The binder covers a helical surface on the DUF305 domain-containing protein from Micavibrio aeruginosavorus, where a strip of methionines and a leucine is bordered by lysines, aspartates and glutamates. The structures and the binding outcomes reported here were all computed; none was measured in the laboratory.

Target sequence: MQKSFTALLFTAALVFPPYVSALAHEKNSAIQSSPQAEQQPFDVQFLDNMVKHHEDGIMMFQMAEEKAEDSDIRMMAKKMTQDQEKEIPELQALRNEVKPGASQAINMNMPGMMPMDMSKLEKTSGSEFDKEFLSMTVEHHKGAIKMADAALKKSQNVSVKNKAQMIHDKQKGEVALMENMLKEMK

Starting binder sequence: MDELDDILIDLALDLLPQPEFMALFEMRREIEAGGPDERSQRRFRRIAIRLIRQAVRRRRRRR

Structure prediction before any mutation:
Amino acid sequence: MQKSFTALLFTAALVFPPYVSALAHEKNSAIQSSPQAEQQPFDVQFLDNMVKHHEDGIMMFQMAEEKAEDSDIRMMAKKMTQDQEKEIPELQALRNEVKPGASQAINMNMPGMMPMDMSKLEKTSGSEFDKEFLSMTVEHHKGAIKMADAALKKSQNVSVKNKAQMIHDKQKGEVALMENMLKEMK
Amino acid sequence: MDELDDILIDLALDLLPQPEFMALFEMRREIEAGGPDERSQRRFRRIAIRLIRQAVRRRRRRR
């Protein structure tokens, strides 16, 4: 009796491959937005998105602090970690100034937001890690620059615009440096 | 580059705003790529020390 029931479970496994493939594709989808994020003011969405972006970036940077082969990449990753850790509470304070008590407003549909997938970095080492880290971080930074550009156009809050300008300029400088490092590694 | 230059870039990392750190970091990379010499290293040290002293003064004023 138990062996016959085990054969039925084996037949059910043959039905799973297409279903498992569809589930795997959904698991690689973007991280979900906060409930009703689009109902919050743009400035709250921008600031909460930038906090999320910084938190995701710090995970990449801290991995590079440990795994990067190039000491300059490790030093740059350490600097980006420290700077973005300091900036998170500044962004949170500013969002609370904009709208005290606002619910979290992470909006993954905002142009420039992108899901983070650490699996490629975790699988690489040596110069391959260095190239993958620089490439991923460049794209991550370009996302932040795009969000900052939107804030410069849409925000009517001087403090939010000033913060967006600072992030834009810092991240653009870091992109230029990392793109040069990638070029040196051909 | 020698031990002093490593100490200065580490202090710059911790103390300087990103644009000032980036300038020193890129300068050090250029010196290393071009073959370091005493004149270039002295210029790097002079600039780094000036920026670090300014950053320390800014921190003391906020206290």

On the target, the covered patch was formed by one stretch from D72 to D83 and another from K170 to E184. The starting binder met it with its first two helices and the loop between them. I9, L13 and F21 lay against M75, with L13 and F21 also reaching K79. The backbones of L13 and L16 hydrogen-bonded to K79, and D14 hydrogen-bonded to Q82. Farther along, Q18 held K170 and E174, M22 covered E174 and L177, and F25 sat among D72, M75, L177 and M181. R29 formed salt bridges with D72 and E184, while the binder's E32 lay near D72, a like charge. Helix 3 made no listed contact. This design was the first parent.

## Mutant 1: D14Q + F25M

The predicted effect of this double edit was strongly negative, and the parent was kept. In the parent, D14 hydrogen-bonded to the target's Q82, and F25 filled a greasy pocket lined by D72, M75, L177 and M181. The mutant could not be placed reliably on the target, so its new contacts are unknown. Methionine is greasy but has no aromatic ring, which may have weakened the F25 site; the D14Q edit could equally have contributed.

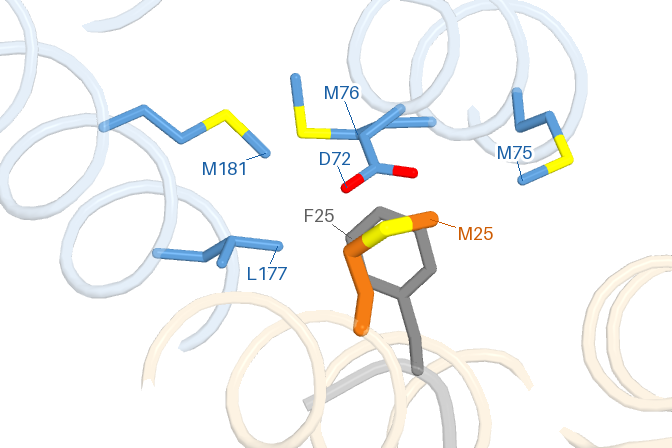
Close-up of F25M, with the old side chain in gray, the new one in orange and target residues D72, M75, M76, L177 and M181 in blue. Throughout, dashed lines are the polar contacts of just the one model drawn; the text goes by what most predictions agree on, which may be fewer bonds.

## Mutant 2: L13I + F21M

Predicted affinity was much lower with these two edits, and neither was kept. L13 packed on M75, K78 and K79 of the target, and its backbone hydrogen-bonded to K79. F21 lay beside it, against M75 and K79. Again the model gave no dependable placement. Leucine and isoleucine are equal in size and greasiness, whereas F21M removed a ring, so the second edit may have been the costlier, but the pair was not separated.

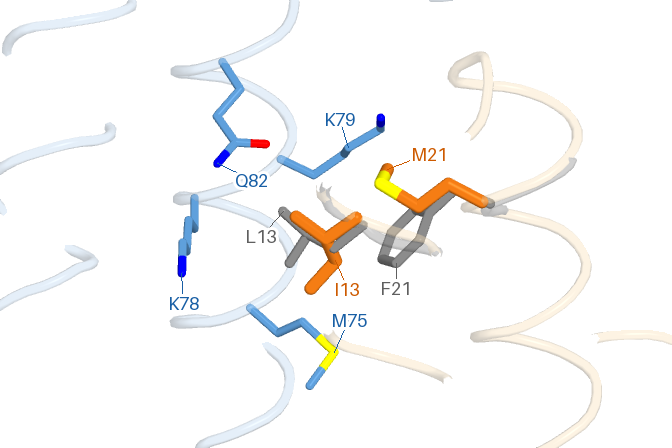
Close-up of L13I and F21M laid onto the parent's pose, with target residues M75, K78, K79 and Q82.

## Mutant 3: F21V + R29K

This mutant came out far behind the parent in the prediction, and the parent stood. F21 had covered M75 and K79, while R29 had packed on D72 and M181 and paired with the acids D72 and E184. No trustworthy pose was obtained for the mutant. Lysine keeps the positive charge of arginine, but valine is much smaller than phenylalanine and may have left the F21 site underfilled. The joint test cannot confirm that.

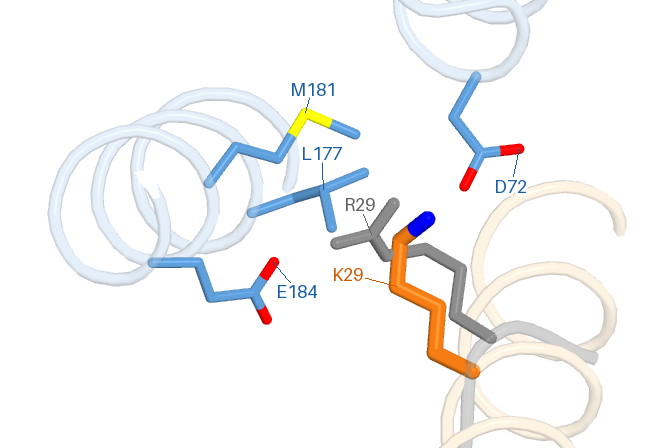
Close-up of F21V's partner edit, R29K, laid onto the parent's pose, with target residues D72, L177, M181 and E184.

## Mutant 4: L16I + R28N

Predicted affinity fell sharply, so both edits were dropped. The backbone of residue 16, in the loop, hydrogen-bonded to the target's K79 before and after the edit. R28 had only grazed M75; N28 only grazed D72. The binder shifted on the target, however. D10 gained a salt bridge with K78 and the backbone of D14 gained hydrogen bonds to Q82 and K86, but F25 lost its packing on M75. That lost greasy contact may have outweighed the new polar ones.

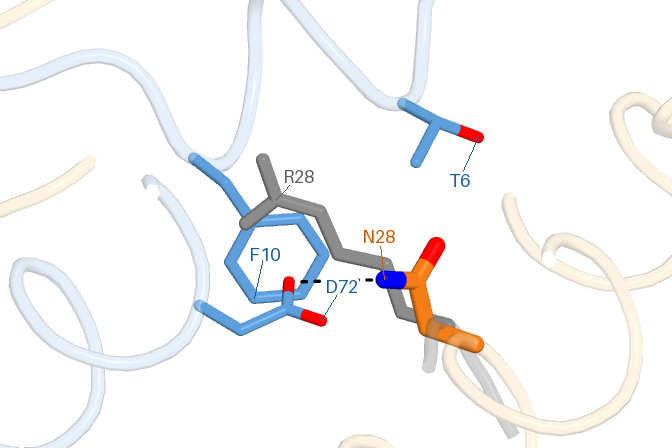
Close-up of R28N, with the old binder laid onto the new pose and target residues T6, F10 and D72.

## Mutant 5: Q18H + M22L

The predicted effect was again heavily negative, and the parent remained in place. Q18 opened helix 2 with a side-chain hydrogen bond to the backbone of K170, packing on that same residue, and a hydrogen bond to E174. M22, one turn on, packed on E174 and L177. The mutant had no reliable pose. Histidine is polar too, but its ring has a different shape from glutamine's amide and may not have matched both partners; M22L, a swap between greasy side chains, remains a possible contributor.

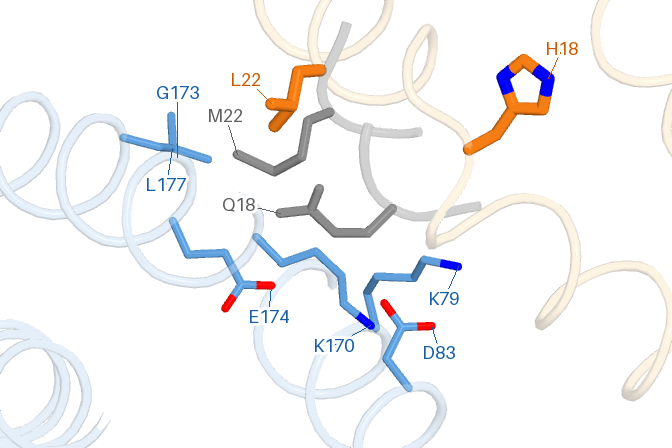
Close-up of Q18H and M22L laid onto the parent's pose, with target residues K79, D83, K170, G173, E174 and L177.

## Mutant 6: L13I + R62A

This pair came out ahead in the prediction, and both edits were carried into a new parent. I13 kept everything L13 had: packing on M75, K78 and K79, and the backbone hydrogen bond to K79. R62, near the end of helix 3, had no steady contact with the target, and neither did A62. Elsewhere, F21 stopped packing on M75. The contacts therefore do not explain the gain, and it cannot be assigned to either edit.

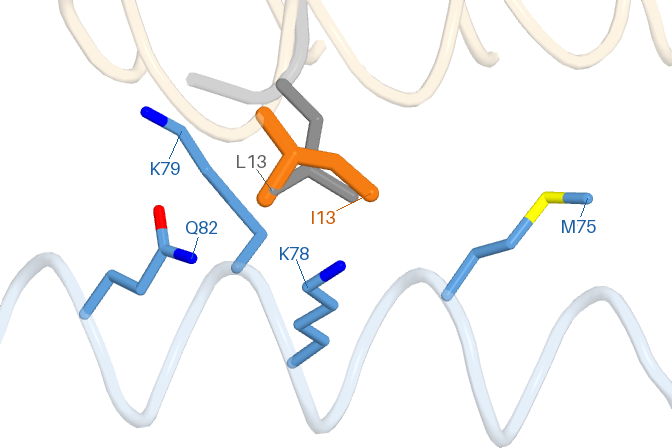
Close-up of L13I, with target residues M75, K78, K79 and Q82.

## Mutant 7: I13L + Q18D

Restoring leucine at position 13 while making residue 18 acidic gave a much lower predicted affinity, and the parent was retained. I13 packed on M75, K78 and K79; Q18 hydrogen-bonded to the K170 backbone and to E174. No confident placement emerged for the mutant. Aspartate is negatively charged and would sit near the target's acidic E174, a plausible source of repulsion, though this mutant does not isolate it.

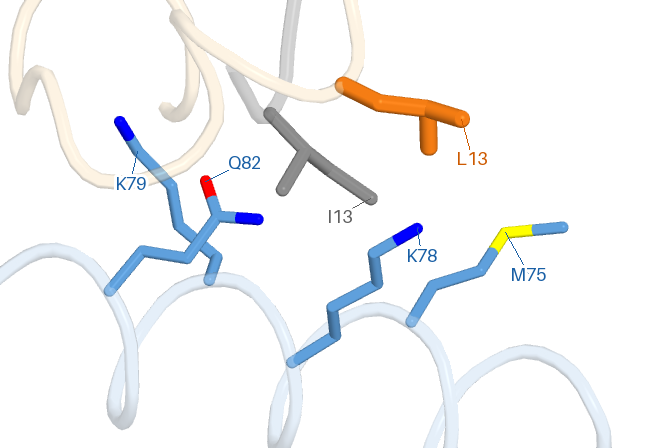
Close-up of I13L laid onto the parent's pose, with target residues M75, K78, K79 and Q82.

## Mutant 8: D6R + Q18D

Far behind the parent in the prediction, this mutant was also set aside. D6 had brushed M75, and R6 made no steady contact. This time residue 18 could be seen: D18 formed salt bridges with K79 and K170 and still packed on K170, but it lost Q18's hydrogen bonds and lay close to D83 and E174. The backbone hydrogen bonds from I13 and L16 to K79 disappeared, and M22 moved its packing from E174 to G173. Repulsion between D18 and the two target acids may have offset its new salt bridges.

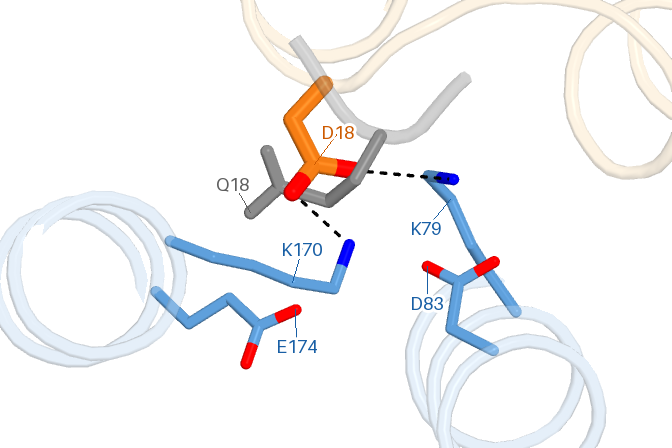
Close-up of Q18D, with target residues K79, D83, K170 and E174.

## Mutant 9: D6R + I13L

Predicted affinity was essentially unchanged, and the parent stayed as it was. R6 lost the faint contact D6 had made with M75. L13 packed on M75, K78 and K79 and kept its backbone hydrogen bond to K79, just as I13 had. The two side chains are equally greasy and equal in size, which fits the flat result, although two small opposing effects could also have cancelled.

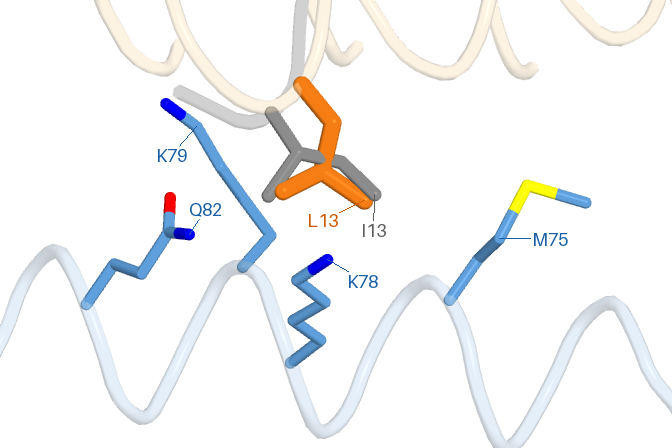
Close-up of I13L, with target residues M75, K78, K79 and Q82.

## Mutant 10: D6R + R58E

The predicted effect was positive, and both edits joined L13I and R62A in the new parent. R6 touched M75 as lightly as D6 had, and residue 58 in helix 3 had no steady contact with the target as either arginine or glutamate. The visible change was at the binder's first residue: M1 now packed on M75. That extra greasy contact may have helped, but the contacts do not show which edit mattered.

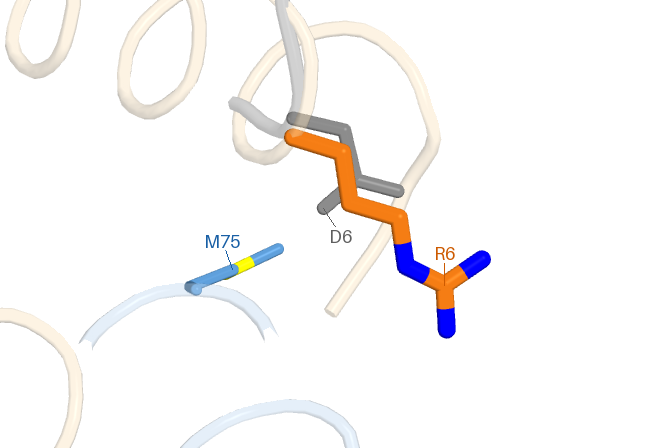
Close-up of D6R, with target residue M75.

## Mutant 11: I13L + Q18D

Tried on the new parent, this pair had a strongly negative predicted effect and was not kept. L13 held on to K78 and K79 but lost M75 and the backbone hydrogen bond to K79. D18 made a salt bridge with K79 and packed on K170, yet sat near the acids D83 and E174. M1 left M75, D14 lost its hydrogen bond to Q82, and L16's backbone lost K79, while M22 gained packing on K79. Like charges around D18 may have disturbed this end of the interface, but the two edits acted together.

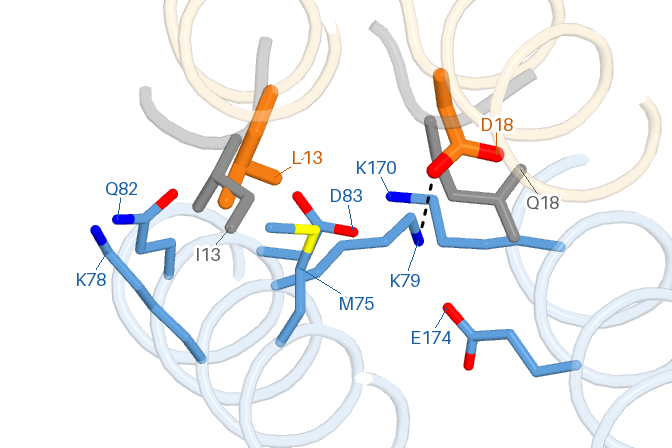
Close-up of Q18D and I13L, with target residues M75, K78, K79, Q82, D83, K170 and E174.

## Mutant 12: F25L + R28Y

Predicted affinity dropped by a wide margin, leaving the parent unchanged. In the parent, F25 packed on D72, M75, M76, L177 and M181, and R28 formed a salt bridge with D72. The mutant was modelled in a different pose, in which neither L25 nor Y28 kept any steady contact with the target. Tyrosine cannot replace arginine's positive charge beside D72, and leucine lacks phenylalanine's ring; either loss, or both, may have undone the original placement.

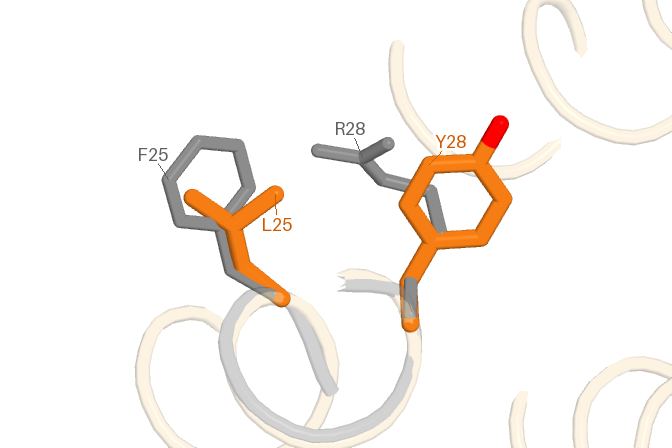
Close-up of F25L and R28Y, with the old binder laid onto the new pose and no target residue close enough to be drawn.

## Mutant 13: M1V + Q18Y

This mutant fell well behind in the prediction, and its edits were discarded. V1 no longer reached M75, where M1 had packed. Y18 kept the side-chain hydrogen bond to the K170 backbone and packed on K170 and E174, but Q18's hydrogen bond to E174 was gone. M22 lost its packing on M76 and E174, and F25 lost M76. Tyrosine is much bulkier than glutamine and may have crowded its neighbors, although M1V could have added to the loss.

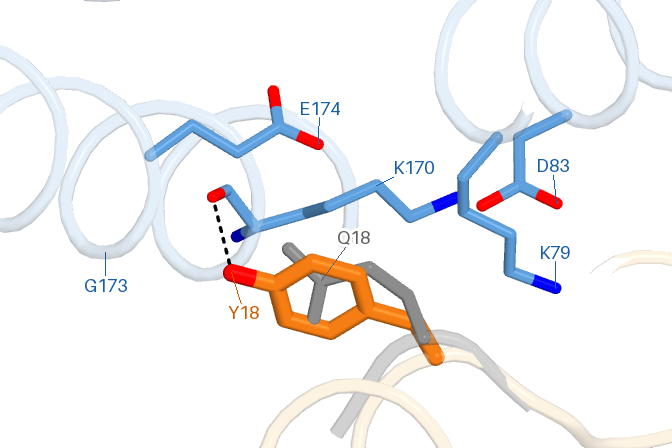
Close-up of Q18Y, with target residues K79, D83, K170, G173 and E174.

## Mutant 14: D5S + I9L

In the prediction this mutant finished about level with the parent, which was kept. Residue 5 had no steady contact with the target before or after the edit. L9 packed on M75 as I9 had, consistent with a swap between two greasy side chains of equal size. M1 lost its packing on M75 and R29 its packing on D72; why this carried no visible cost is not clear from the contacts.

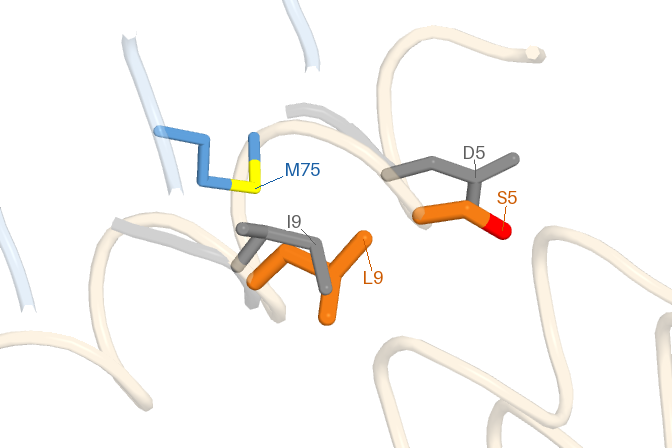
Close-up of I9L and D5S, with target residue M75.

## Mutant 15: I13L + I47V

Predicted affinity was plainly lower, though the drop was not among the large ones, and the parent was retained. L13 reproduced all of I13's contacts with M75, K78 and K79, including the backbone hydrogen bond. Residue 47, in helix 3, had no steady contact with the target in either form. F21 gained packing on M75 while M1 lost it. The contacts offer no clear explanation, and the edits were not separated.

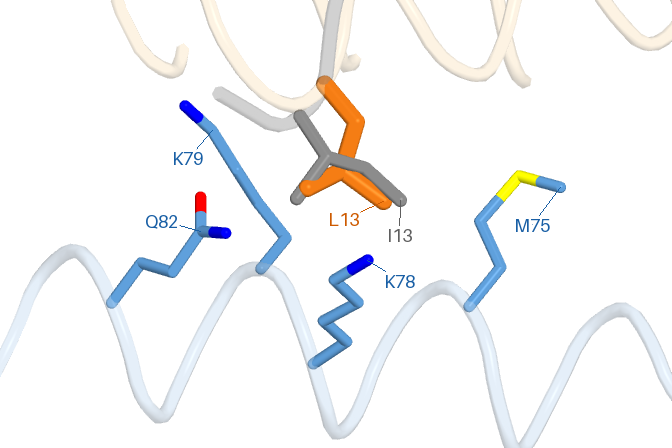
Close-up of I13L, with target residues M75, K78, K79 and Q82.

## Mutant 16: I9L + Q18D

The predicted effect was severely negative, and the parent stood. L9 still packed on M75. D18 gained a salt bridge with K79 and kept its packing on K170, but gave up Q18's hydrogen bonds and came close to D83. The binder shifted: I13 lost K78 and its backbone hydrogen bond to K79, and D14 lost Q82. With position 9 little altered, the acid at 18 is the likelier cause, perhaps through repulsion from D83.

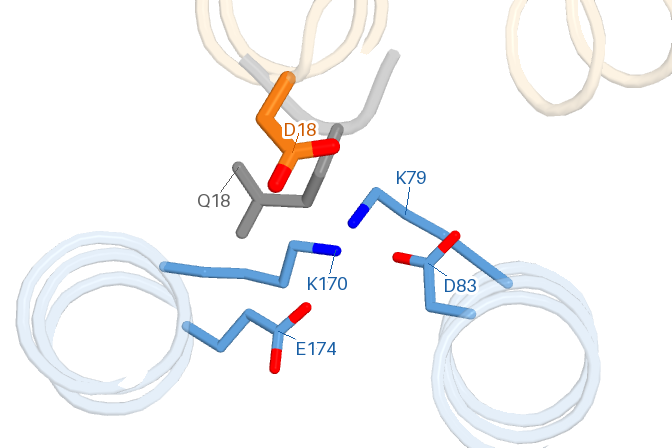
Close-up of Q18D, with target residues K79, D83, K170 and E174.

## Mutant 17: D14E + F25L

This mutant was predicted to bind far more weakly, and the parent was kept. E14 preserved the hydrogen bond to Q82. L25 packed only on D72 and M76, giving up M75, L177 and M181. F21 gained packing on M75 and R29 a salt bridge with D70, neither of which rescued the prediction. Leucine is smaller than phenylalanine and has no ring, which may explain the thinner packing, with some doubt left by the paired edit.

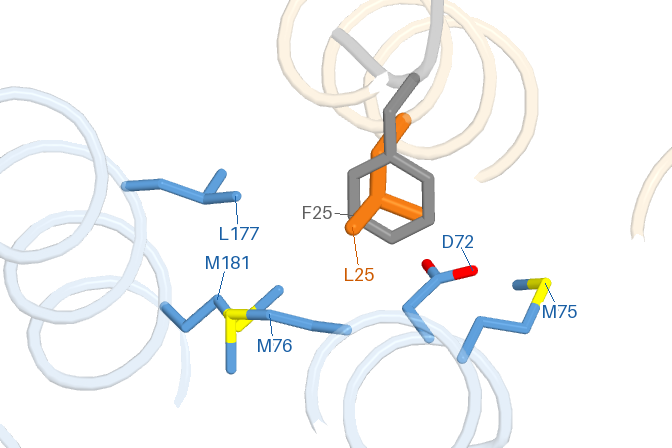
Close-up of F25L, with target residues D72, M75, M76, L177 and M181.

## Mutant 18: Q18D + R53E

Predicted affinity was much lower once more, and neither edit was adopted. Residue 53, in helix 3, made no steady contact with the target in either form. D18 formed salt bridges with K79 and K170 but lay near D83 and E174, and Q18's hydrogen bonds were lost. D10 gained a salt bridge with K78, while I13's backbone lost its hydrogen bond to K79. The added attraction to lysines may again have been offset by repulsion from the nearby acids.

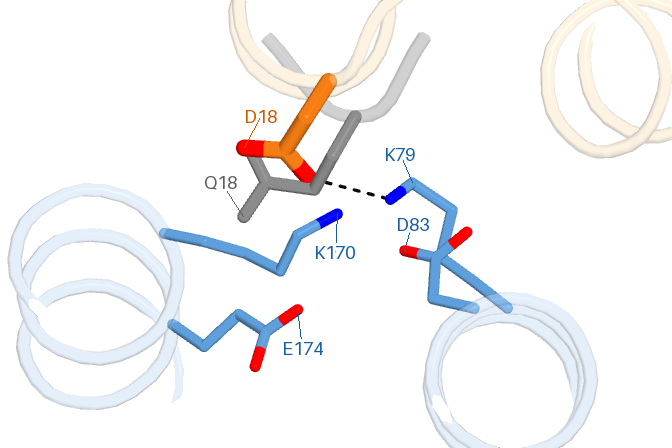
Close-up of Q18D, with target residues K79, D83, K170 and E174.

## The best design

The best design overall was the parent set by mutant 10, carrying D6R, L13I, R58E and R62A. It was predicted to bind better than the starting binder, with a confidently modelled interface.

Final binder sequence: MDELDRILIDLAIDLLPQPEFMALFEMRREIEAGGPDERSQRRFRRIAIRLIRQAVRERRRAR

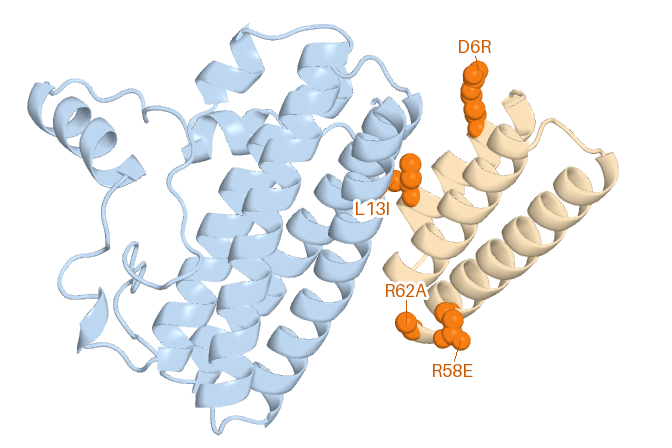
The whole final complex, with the target in pale blue, the binder in pale orange and the side chains that differ from the start as orange spheres.

## What this target wants from a binder

The predictions favor a greasy core flanked by matched polar contacts. Position 25 carries much of that core: phenylalanine reached D72, M75, M76, L177 and M181, and every mutant with methionine or leucine there fell far behind, though always with a second edit. Phenylalanine is also the safer choice at 21, where methionine and valine appeared only in poor pairs.

Position 18 calls for a neutral side chain that can hydrogen-bond to both the K170 backbone and E174. Glutamine did this. Aspartate failed badly beside several different partner edits, making it the clearest thing to avoid; histidine and tyrosine also fared poorly, in single paired tests.

Positions 9 and 13 want medium-sized greasy side chains over M75. Isoleucine and leucine look nearly interchangeable there, and any preference for isoleucine at 13 is unproven. An acid at 14 can hold Q82, and arginines at 28 and 29 suit the acidic D72 and E184, but their replacements were never tested alone. Helix 3 made no steady contacts at the edited sites, so the gains that accompanied R62A and R58E remain unexplained.